# Side-chain replacements in an antibody Fv against proline iminopeptidase

The surface covered by this antibody Fv lay on proline iminopeptidase from the Telluria group, and consisted of helical segments rich in charged residues beside a largely hydrophobic loop. All structures were models, and every call on whether a replacement helped, hurt or left binding alone came from computation, not experiment.

Target sequence, possibly a single domain: MDQGITAPLRFGLSERIIQSLTEVFSRFPEVEEVLVHGSRATGGYKPHSDIDLAVIAPAMTEREFSRLWNMLDDLPILFKLDVVLFEQVTRPALKQNIQDKGVPLYRRADLDQPGPGEPGDPGRTGTVR

Starting Fv: VH: QVQLLESGAVLARPGTSVKISCKASGFTFNNILMHWVKQRPGQGLEWIGGNNPLRNRTMYDPKFQGRVTITADTSTSTVFMELSSLRSEDTAVYYCARREPSALAYWGQGTLVTVSS VL: DIQMTQSPSSLSASVGDRVTITCKASQDIRNILSWYQQKPEKAPKSLIYYADRLADGVPSRFSGSGSGTDYTLTISSLQPEDFATYYCLQGYDNPRTFGGGTKVEIK

The predicted pose of the binder on its target:
């Protein structure tokens, strides 16, 4: 995942922003994965583009999602966040876009496991890319 | 270098309204949830609510519902709290505060509101 | 509402003492808890966030611990500038709620 010192920023976002986001998600065990979608996933973003996130959390209640939202609202992030709970997306075009073009930002650690015998495998994040 | 500067102390009569301002500098204001906290003389801290200017979203503790309005003006980097139908128990210092990350890391100096007949 | 029960409400201590302050939440708050120090006539100052992370510029004698419903602020060796009132705050659910405070006084 780390593409070296000269690699472009992931999604056009600083590592501090990414770490802030993933830190929040890690506090909610119901969150299995978070995908970036929209222009930051496809590379068509502008410097001021929104951060569009789809949260994959089949066991998350509406109350727990509201609590997640409260924590995301507190982050010192200059960009507008647009966060959806994937299991509650009803618009077929949006759901398809997330499934087709979503890029992983975060995956719960117990789901992001390398094969046996690869200790210390840095940054292998799973199959969604 | 984040700074929050609140408006000056207010002396008000019961049944009137007060509007307190909190001007922010040293960060981009429009994506940050700003909180308001009440402290009565000799008492503890009490969360009132918050506003995220970027999301145009406001949250209140139900205990203040109907009497508190929190607004923001992103062009001046200023958050406002208006408290109506003032009572003697509204005599307090009112703080604005900004979160970073889930702590209230930056606080205004506080605005004393005194409600007296 | 999540109730935060902070104890003790006050304590007397000497410079160099180890001080322990606790907050108990009425339900699991998933370590989304912060600690604040307030001196008379001053705004609160952040000490700890996410239960155990030290805020920038806070001396290492301050530490936080706990999980679930039970959280602790520890001052390993009390200094003269640490005499203040301490508050916990849960940020897990709205309304956000403070503990009742712990006044640390010089003995």
């Amino acid at each position: 995942m780390d593409q070296g010192i000269t690699a472009p920023l992931r999604f056009g976002l600083s590592e501090r922003i990414i770490q802030s986001l993933t830190e929040v998600f890690s506090r909610f065990p119901e969150v299995e994965e978070v995908l970036v979608h929209g222009s930051r996933a496809t590379g068509g973003y502008k410097p001021h583009s929104d951060i569009d996130l789809a949260v994959i959390a089949p066991a998350m209640t509406e109350r727990e999602f509201s609590r997640l939202w409260n924590m995301l609202d507190d982050l010192p992030i200059l960009f507008k966040l647009d966060v959806v709970l994937f299991e509650q997306v009803t618009r077929p075009a949006l759901k398809q876009n997330i499934q087709d073009k979503g890029v992983p930002l975060y995956r719960r650690a117990d789901l992001d496991q390398p094969g046996p015998g690869e200790p210390g495998d840095p940054g292998r994040t799973g199959t969604v890319r | 270098q984040v700074q929050l500067l609140e408006s000056g102390a207010v002396l008000a009569r019961p049944g009137t309204s007060v509007k307190i301002s909190c001007k922010a500098s040293g960060f981009t204001f429009n994506n940050i949830l700003m909180h308001w906290v009440k402290q009565r003389p000799g008492q503890g801290l009490e969360w009132i609510g918050g506003n995220n200017p970027l999301r145009n979203r406001t949250m209140y503790d139900p205990k203040f519902q109907g009497r508190v309005t929190i607004t923001a003006d992103t062009s001046t980097s200023t958050v406002f709290m208006e408290l109506s139908s003032l009572r003697s128990e509204d005599t307090a210092v009112y703080y604005c505060a900004r979160r970073e990350p889930s702590a209230l890391a930056y606080w205004g100096q506080g605005t004393l509101v005194t409600v007296s007949s | 509402d999540i109730q935060m029960t902070q104890s003790p409400s006050s304590l007397s201590a000497s410079v160099g003492d180890r001080v322990t302050i606790t907050c108990k939440a009425s339900q699991d708050i998933r370590n989304i808890l912060s600690w604040y120090q307030q001196k008379p006539e001053k705004a609160p100052k952040s000490l700890i966030y996410y239960a155990d992370r030290l805020a920038d510029g806070v001396p290492s004698r301050f530490s936080g611990s706990g999980s679930g419903t039970d959280y602790t602020l520890t001052i390993s060796s009390l200094q003269p500038e640490d005499f203040a009132t301490y508050y916990c705050l849960q940020g897990y659910d709205n309304p956000r709620t403070f503990g009742g405070g712990t006044k640390v006084e010089i003995k």

Numbering is sequential along each chain, not by an antibody scheme. Binder residues carry VH or VL, and residues without a prefix belong to the target. Each variant was built on the current lead, initially the starting Fv, and compared with it.

## VH T28V + VH L54P + VL R30Y

VH T28 rested against L78, VH L54 lay against K80, and VL R30 formed salt bridges with E30 and E64. With all three replaced, predicted affinity fell, and the starting Fv remained the lead.

The variant had no reliable docked arrangement. Losing a positive charge between glutamates could have hurt, as could a proline constraining CDR-H2, but the effects could not be separated.

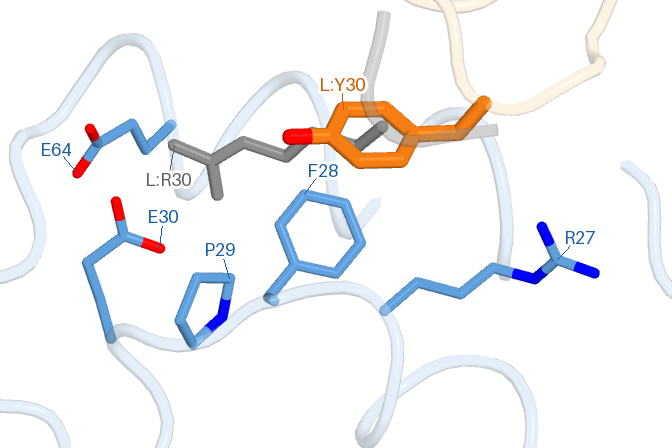
VL R30Y near R27, E30 and E64, with the old side chain in gray, the new one in orange and target residues in blue. Each close-up shows one of several predicted models, with close polar atoms joined by dashes; some don't hold up in repeat predictions, and the text doesn't count them.

## VL R96W

VL R96, in CDR-L3, paired with the carboxylate of D74. The tryptophan variant scored below the current lead in predicted binding and was dropped.

Its placement on the target was uncertain. A bulky, neutral indole cannot form a salt bridge, so D74 probably lost a useful partner.

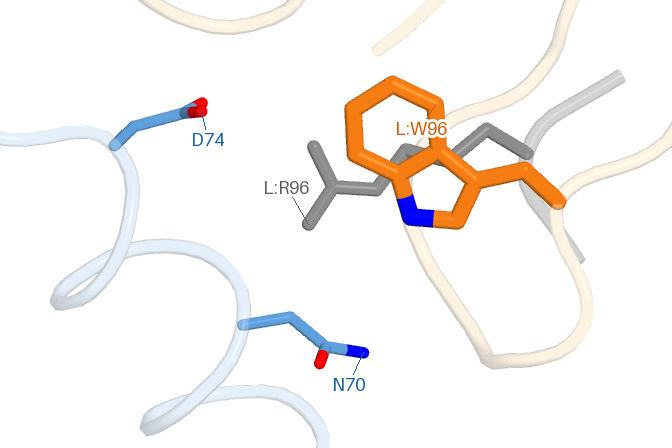
VL R96W with target residues N70 and D74.

## VH R99S

VH R99, in CDR-H3, also formed a salt bridge with D74 and packed against it. Computed binding went up with serine, and this variant became the lead.

VH S99 kept the packing and hydrogen-bonded to D74. With VL R96 already supplying a positive charge, a small hydroxyl may have satisfied the aspartate with less crowding than another arginine.

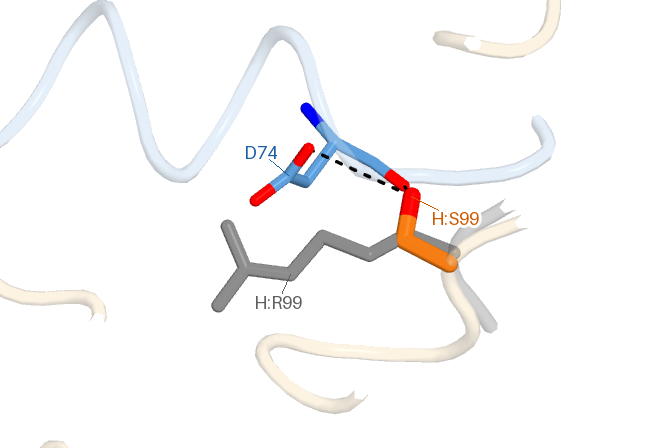
VH R99S beside target residue D74.

## VH R55M + VL I32V + VL Y50I

In the current lead, VH R55 made a salt bridge with D73, VL I32 touched R27 and M71, and VL Y50 lay across E23, R27 and M71. Predicted affinity rose, and all three replacements were carried forward.

VH M55 settled against W69, K80 and L81, VL V32 kept M71, and VL I50 only grazed R27 and M71. Elsewhere, VH L54 gained F79, VH R57 gained W69, and VL Q27 hydrogen-bonded to R67. Hydrogen bonds from VH N31 to the F79 backbone and from VL Y92 to R67 disappeared. Methionine plausibly suited the nonpolar patch around W69, though this variant could not assign credit to any single replacement.

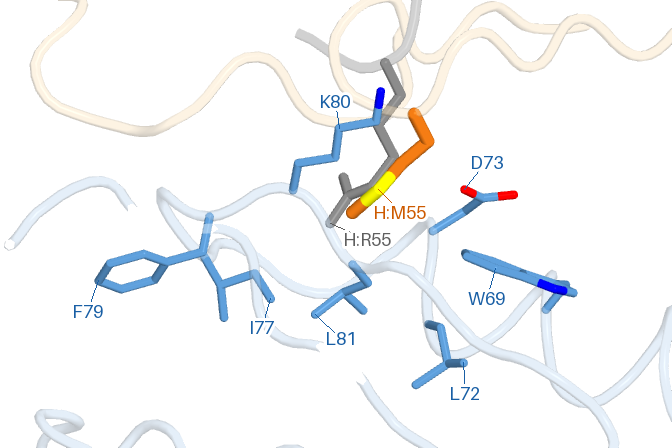
VH R55M among W69, D73, K80 and L81.

## VH L54Y

VH L54, in CDR-H2, now nestled against L78, F79 and K80. Tyrosine sent computed binding sharply down and was not kept.

VH Y54 made only glancing contact with K80. The larger, flat ring apparently could not fit where the branched leucine had, so added bulk yielded less packing.

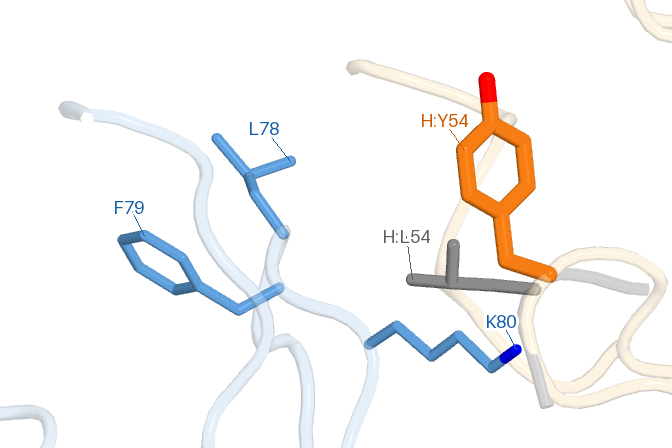
VH L54Y next to L78, F79 and K80.

## VH M55S

VH M55 contacted W69, K80 and L81. The serine variant scored far below the current lead in modelled affinity, so methionine stayed.

VH S55 had no lasting contact with the target. The contacts of VH L54 with F79 and VH E100 with P76 also vanished, along with a hydrogen bond from VL R96 to the N70 backbone. Serine was probably too short and polar to cover this patch, loosening the wider interface.

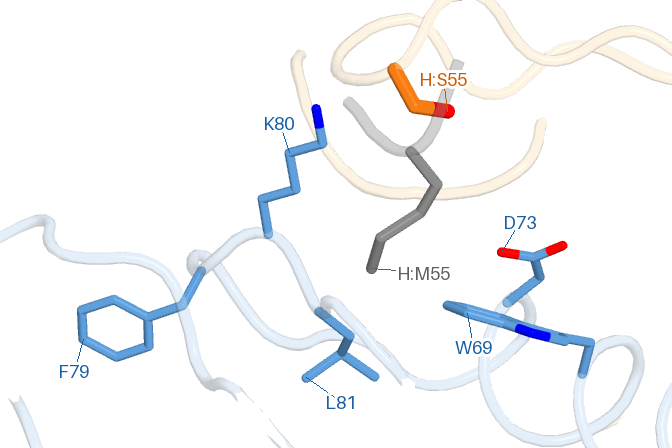
VH M55S with W69, K80 and L81.

## VL N31T + VL V32L + VL D93G

VL N31 brushed R27, VL V32 sat against M71, and VL D93 formed salt bridges with R63 and R67 while packing against the latter. Predicted affinity fell steeply, and the set was discarded.

No dependable binding geometry emerged. Removing the carboxylate facing the arginines was a likely contributor, but crowding by VL L32 or an effect of VL T31 could not be excluded.

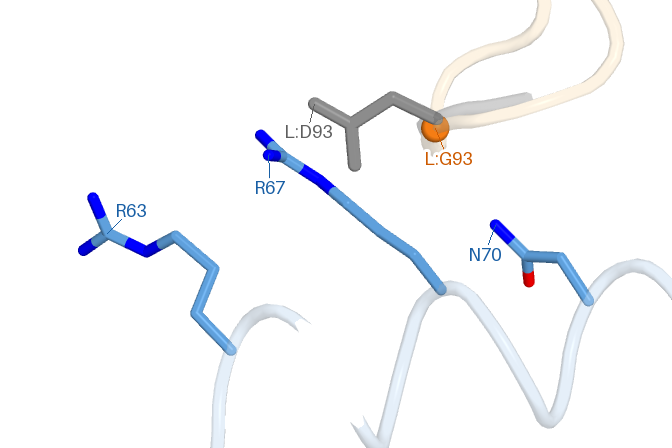
VL D93G near R63, R67 and N70.

## VH R57Y

VH R57 lay against W69 and D73 and formed a salt bridge with the aspartate. With tyrosine there, computed binding went down by a wide margin, and the lead was unchanged.

The variant could not be placed with confidence. Arginine offers both a long chain for packing and a charged tip, and tyrosine presumably could not replace that combination beside D73.

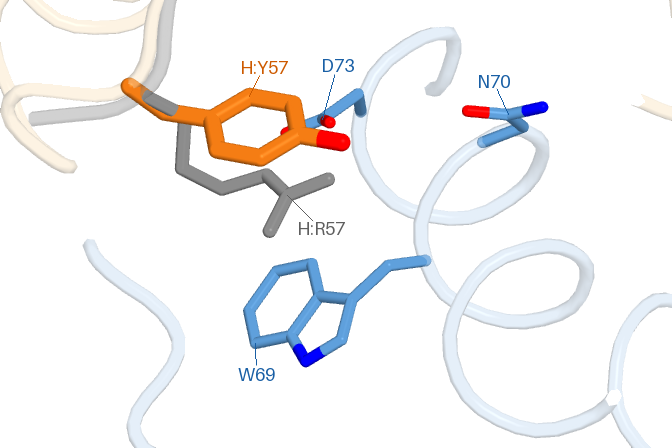
VH R57Y near W69, N70 and D73, with the variant laid onto the earlier design's pose.

## VH P101N

VH P101, in CDR-H3, rested on P76. The asparagine variant scored above the current lead in predicted binding and took its place.

VH N101 formed a backbone-to-backbone hydrogen bond with D74, while VH I32 lost contact with P76 and VL R96 lost its bond to the N70 backbone. Proline lacks an amide hydrogen and restricts the main chain, so the gain may have owed more to freeing the backbone than to asparagine's side chain.

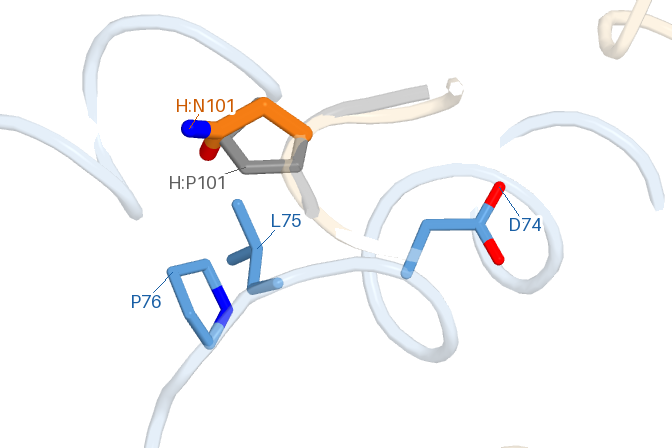
VH P101N alongside D74, L75 and P76.

## VL N94F

VL N94, in CDR-L3, hydrogen-bonded to N70. Phenylalanine brought a large fall in predicted affinity and was rejected.

The model gave no trustworthy arrangement for this complex. A phenyl ring cannot reproduce an amide's hydrogen bonding, and it may also have been too large for this polar spot.

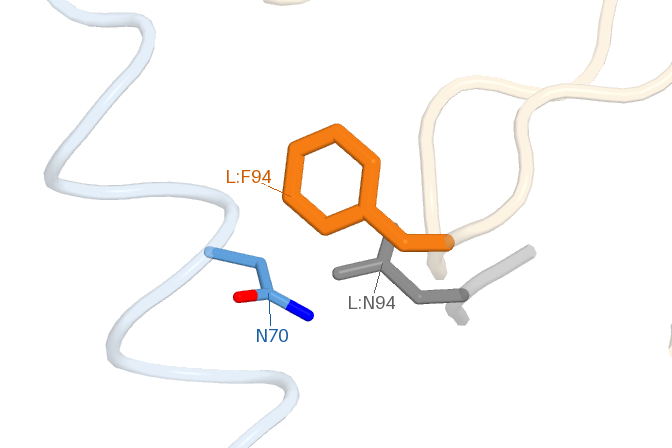
VL N94F facing target residue N70.

## VH E100Y

VH E100 lay against P76, and the salt bridge it had made with R16 in the starting Fv was no longer present. Computed binding went up with tyrosine, giving a new lead.

VH Y100 contacted the same proline. Aromatic rings pack well against proline, and removing an unpaired negative charge near D74 may have helped too.

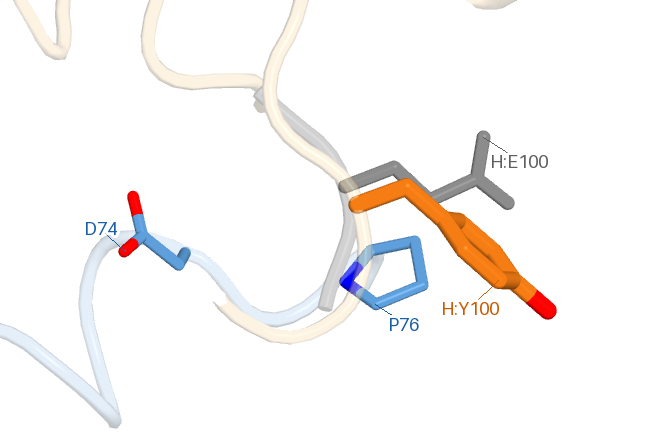
VH E100Y with D74 and P76.

## VH S102D

VH S102 made only light contact with M71 and D74. Predicted affinity fell heavily with aspartate, so serine was retained.

No convincing complex was obtained. A carboxylate here would likely have been repelled by D74 and poorly solvated beside M71. Even a residue with little contact can limit what fits.

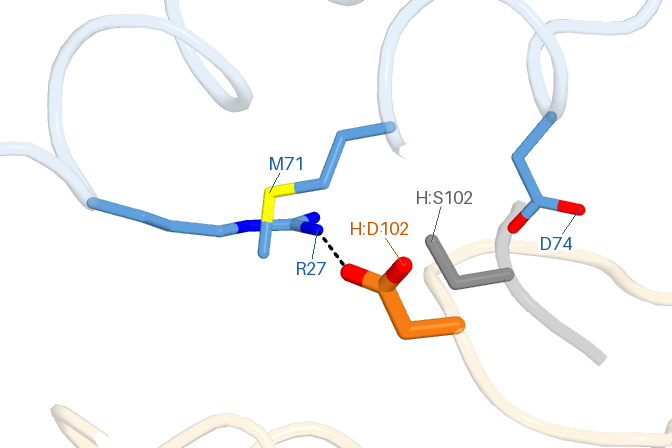
VH S102D near R27, M71 and D74.

## VH M55R + VH S99R + VH Y100E

These replacements restored three starting residues. In the current lead, VH M55 covered W69, K80 and L81, VH S99 hydrogen-bonded to D74, and VH Y100 rested on P76. The variant scored far below that lead in computed binding and was set aside.

VH R55 packed against W69, D73 and L81 and hydrogen-bonded to the I77 backbone, VH R99 regained its salt bridge, and VH E100 just skimmed D74. VH L54 lost K80, and VL R30 lost a backbone hydrogen bond to R27. The result agreed with the earlier gains without isolating any of them, and suggested that the restored charges did not make up for the altered packing.

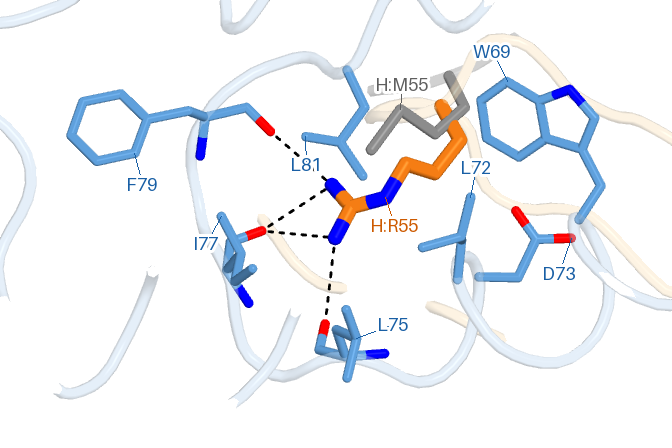
VH M55R among W69, D73, I77 and L81.

## VH Y100F

VH Y100 packed against P76. With phenylalanine, predicted affinity held about level, and the lead kept its tyrosine.

VH F100 made the same contact, which implied that the ring mattered and the hydroxyl added little.

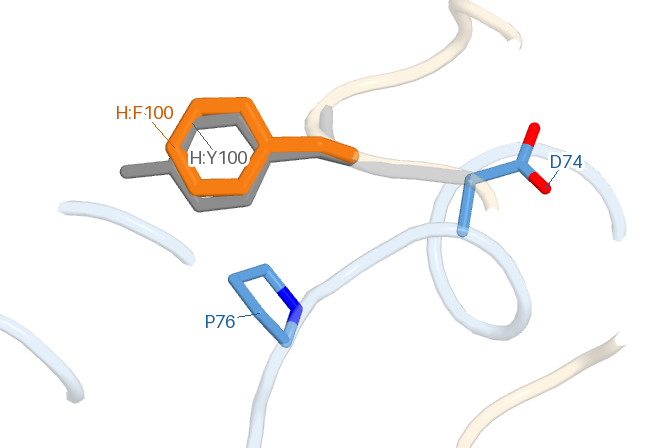
VH Y100F beside D74 and P76.

## VL A55E

VL A55, in CDR-L2, had no persistent contact with the target. Computed binding was essentially unchanged with glutamate, and alanine stayed.

VL E55 found no steady partner either, probably because the position lay outside the interface.

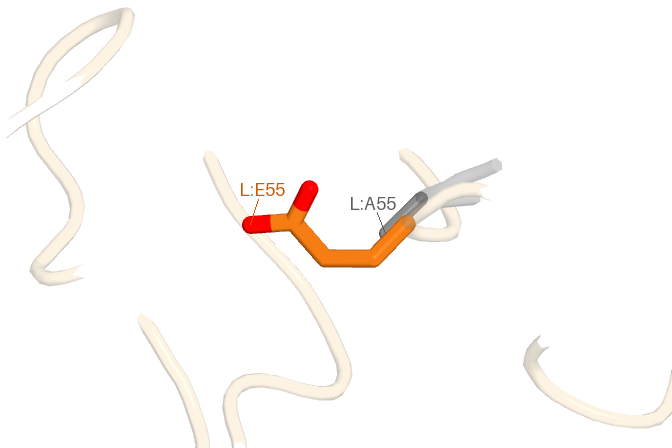
VL A55E, with no target residue close enough to be drawn.

## VL Y92G

VL Y92, in CDR-L3, packed against F28 and R67, hydrogen-bonded to E64, and made a backbone hydrogen bond with N70. The glycine variant scored far below the current lead in predicted affinity and was not adopted.

VL G92 offered only a backbone hydrogen bond to R67. VL Q27 switched its bond from R67 to R63, VL D28 gained a backbone bond to R67, and VL R30 came close to that like-charged arginine. VH S99 lost its packing on D74, and VH N101 lost its backbone bond there. The tyrosine seemed to brace the interface well beyond its own neighbors.

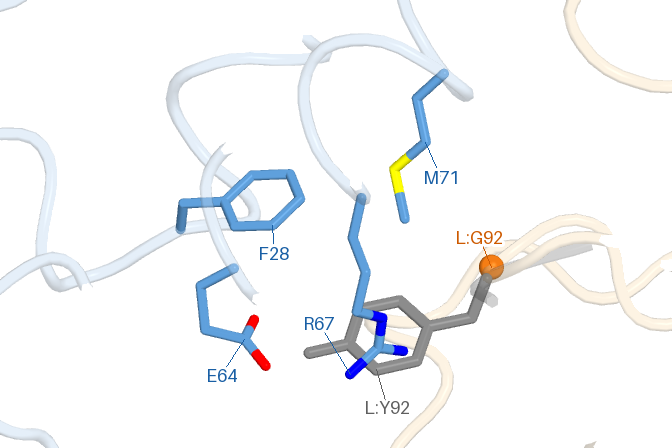
VL Y92G among F28, E64, R67 and M71.

## The final design

The best design overall was the lead established by VH E100Y. It carried VH R55M + VH R99S + VH E100Y + VH P101N + VL I32V + VL Y50I. Its interface was modelled with confidence, and its predicted affinity was far above that of the starting Fv.

Final sequence: VH: QVQLLESGAVLARPGTSVKISCKASGFTFNNILMHWVKQRPGQGLEWIGGNNPLMNRTMYDPKFQGRVTITADTSTSTVFMELSSLRSEDTAVYYCARSYNSALAYWGQGTLVTVSS VL: DIQMTQSPSSLSASVGDRVTITCKASQDIRNVLSWYQQKPEKAPKSLIYIADRLADGVPSRFSGSGSGTDYTLTISSLQPEDFATYYCLQGYDNPRTFGGGTKVEIK

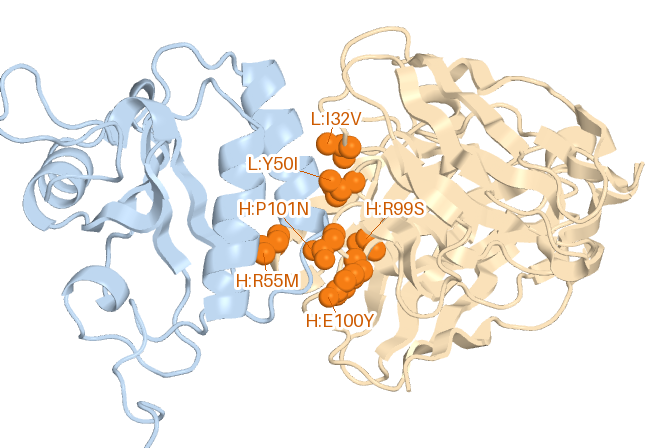
The whole final complex, with the target in pale blue, the binder in pale orange and side chains that differ from the start as orange spheres.

## What the predictions favored on this target

On the hydrophobic side, the predictions favored leucine at VH 54 against L78, F79 and K80, a long nonpolar methionine at VH 55 against W69 and L81, and an aromatic ring at VH 100 over P76. Across the interface, tyrosine at VL 92 supplied both a ring for F28 and R67 and a hydrogen bond to E64.

At the acidic center, they favored arginine at VH 57 for D73 and at VL 96 for D74, supported by a small hydroxyl at VH 99 and asparagine, with its available backbone, at VH 101. A small amide at VL 94 suited N70. The charge pairs of VL R30 with E30 and E64, and VL D93 with R63 and R67, also looked worth keeping, although neither was tested alone.

The predictions argued against aromatic replacements at VH 54, VH 57, VL 94 and VL 96, against trimming VH 55 or VL 92 to a tiny residue, and against placing a negative charge beside D74 at VH 102.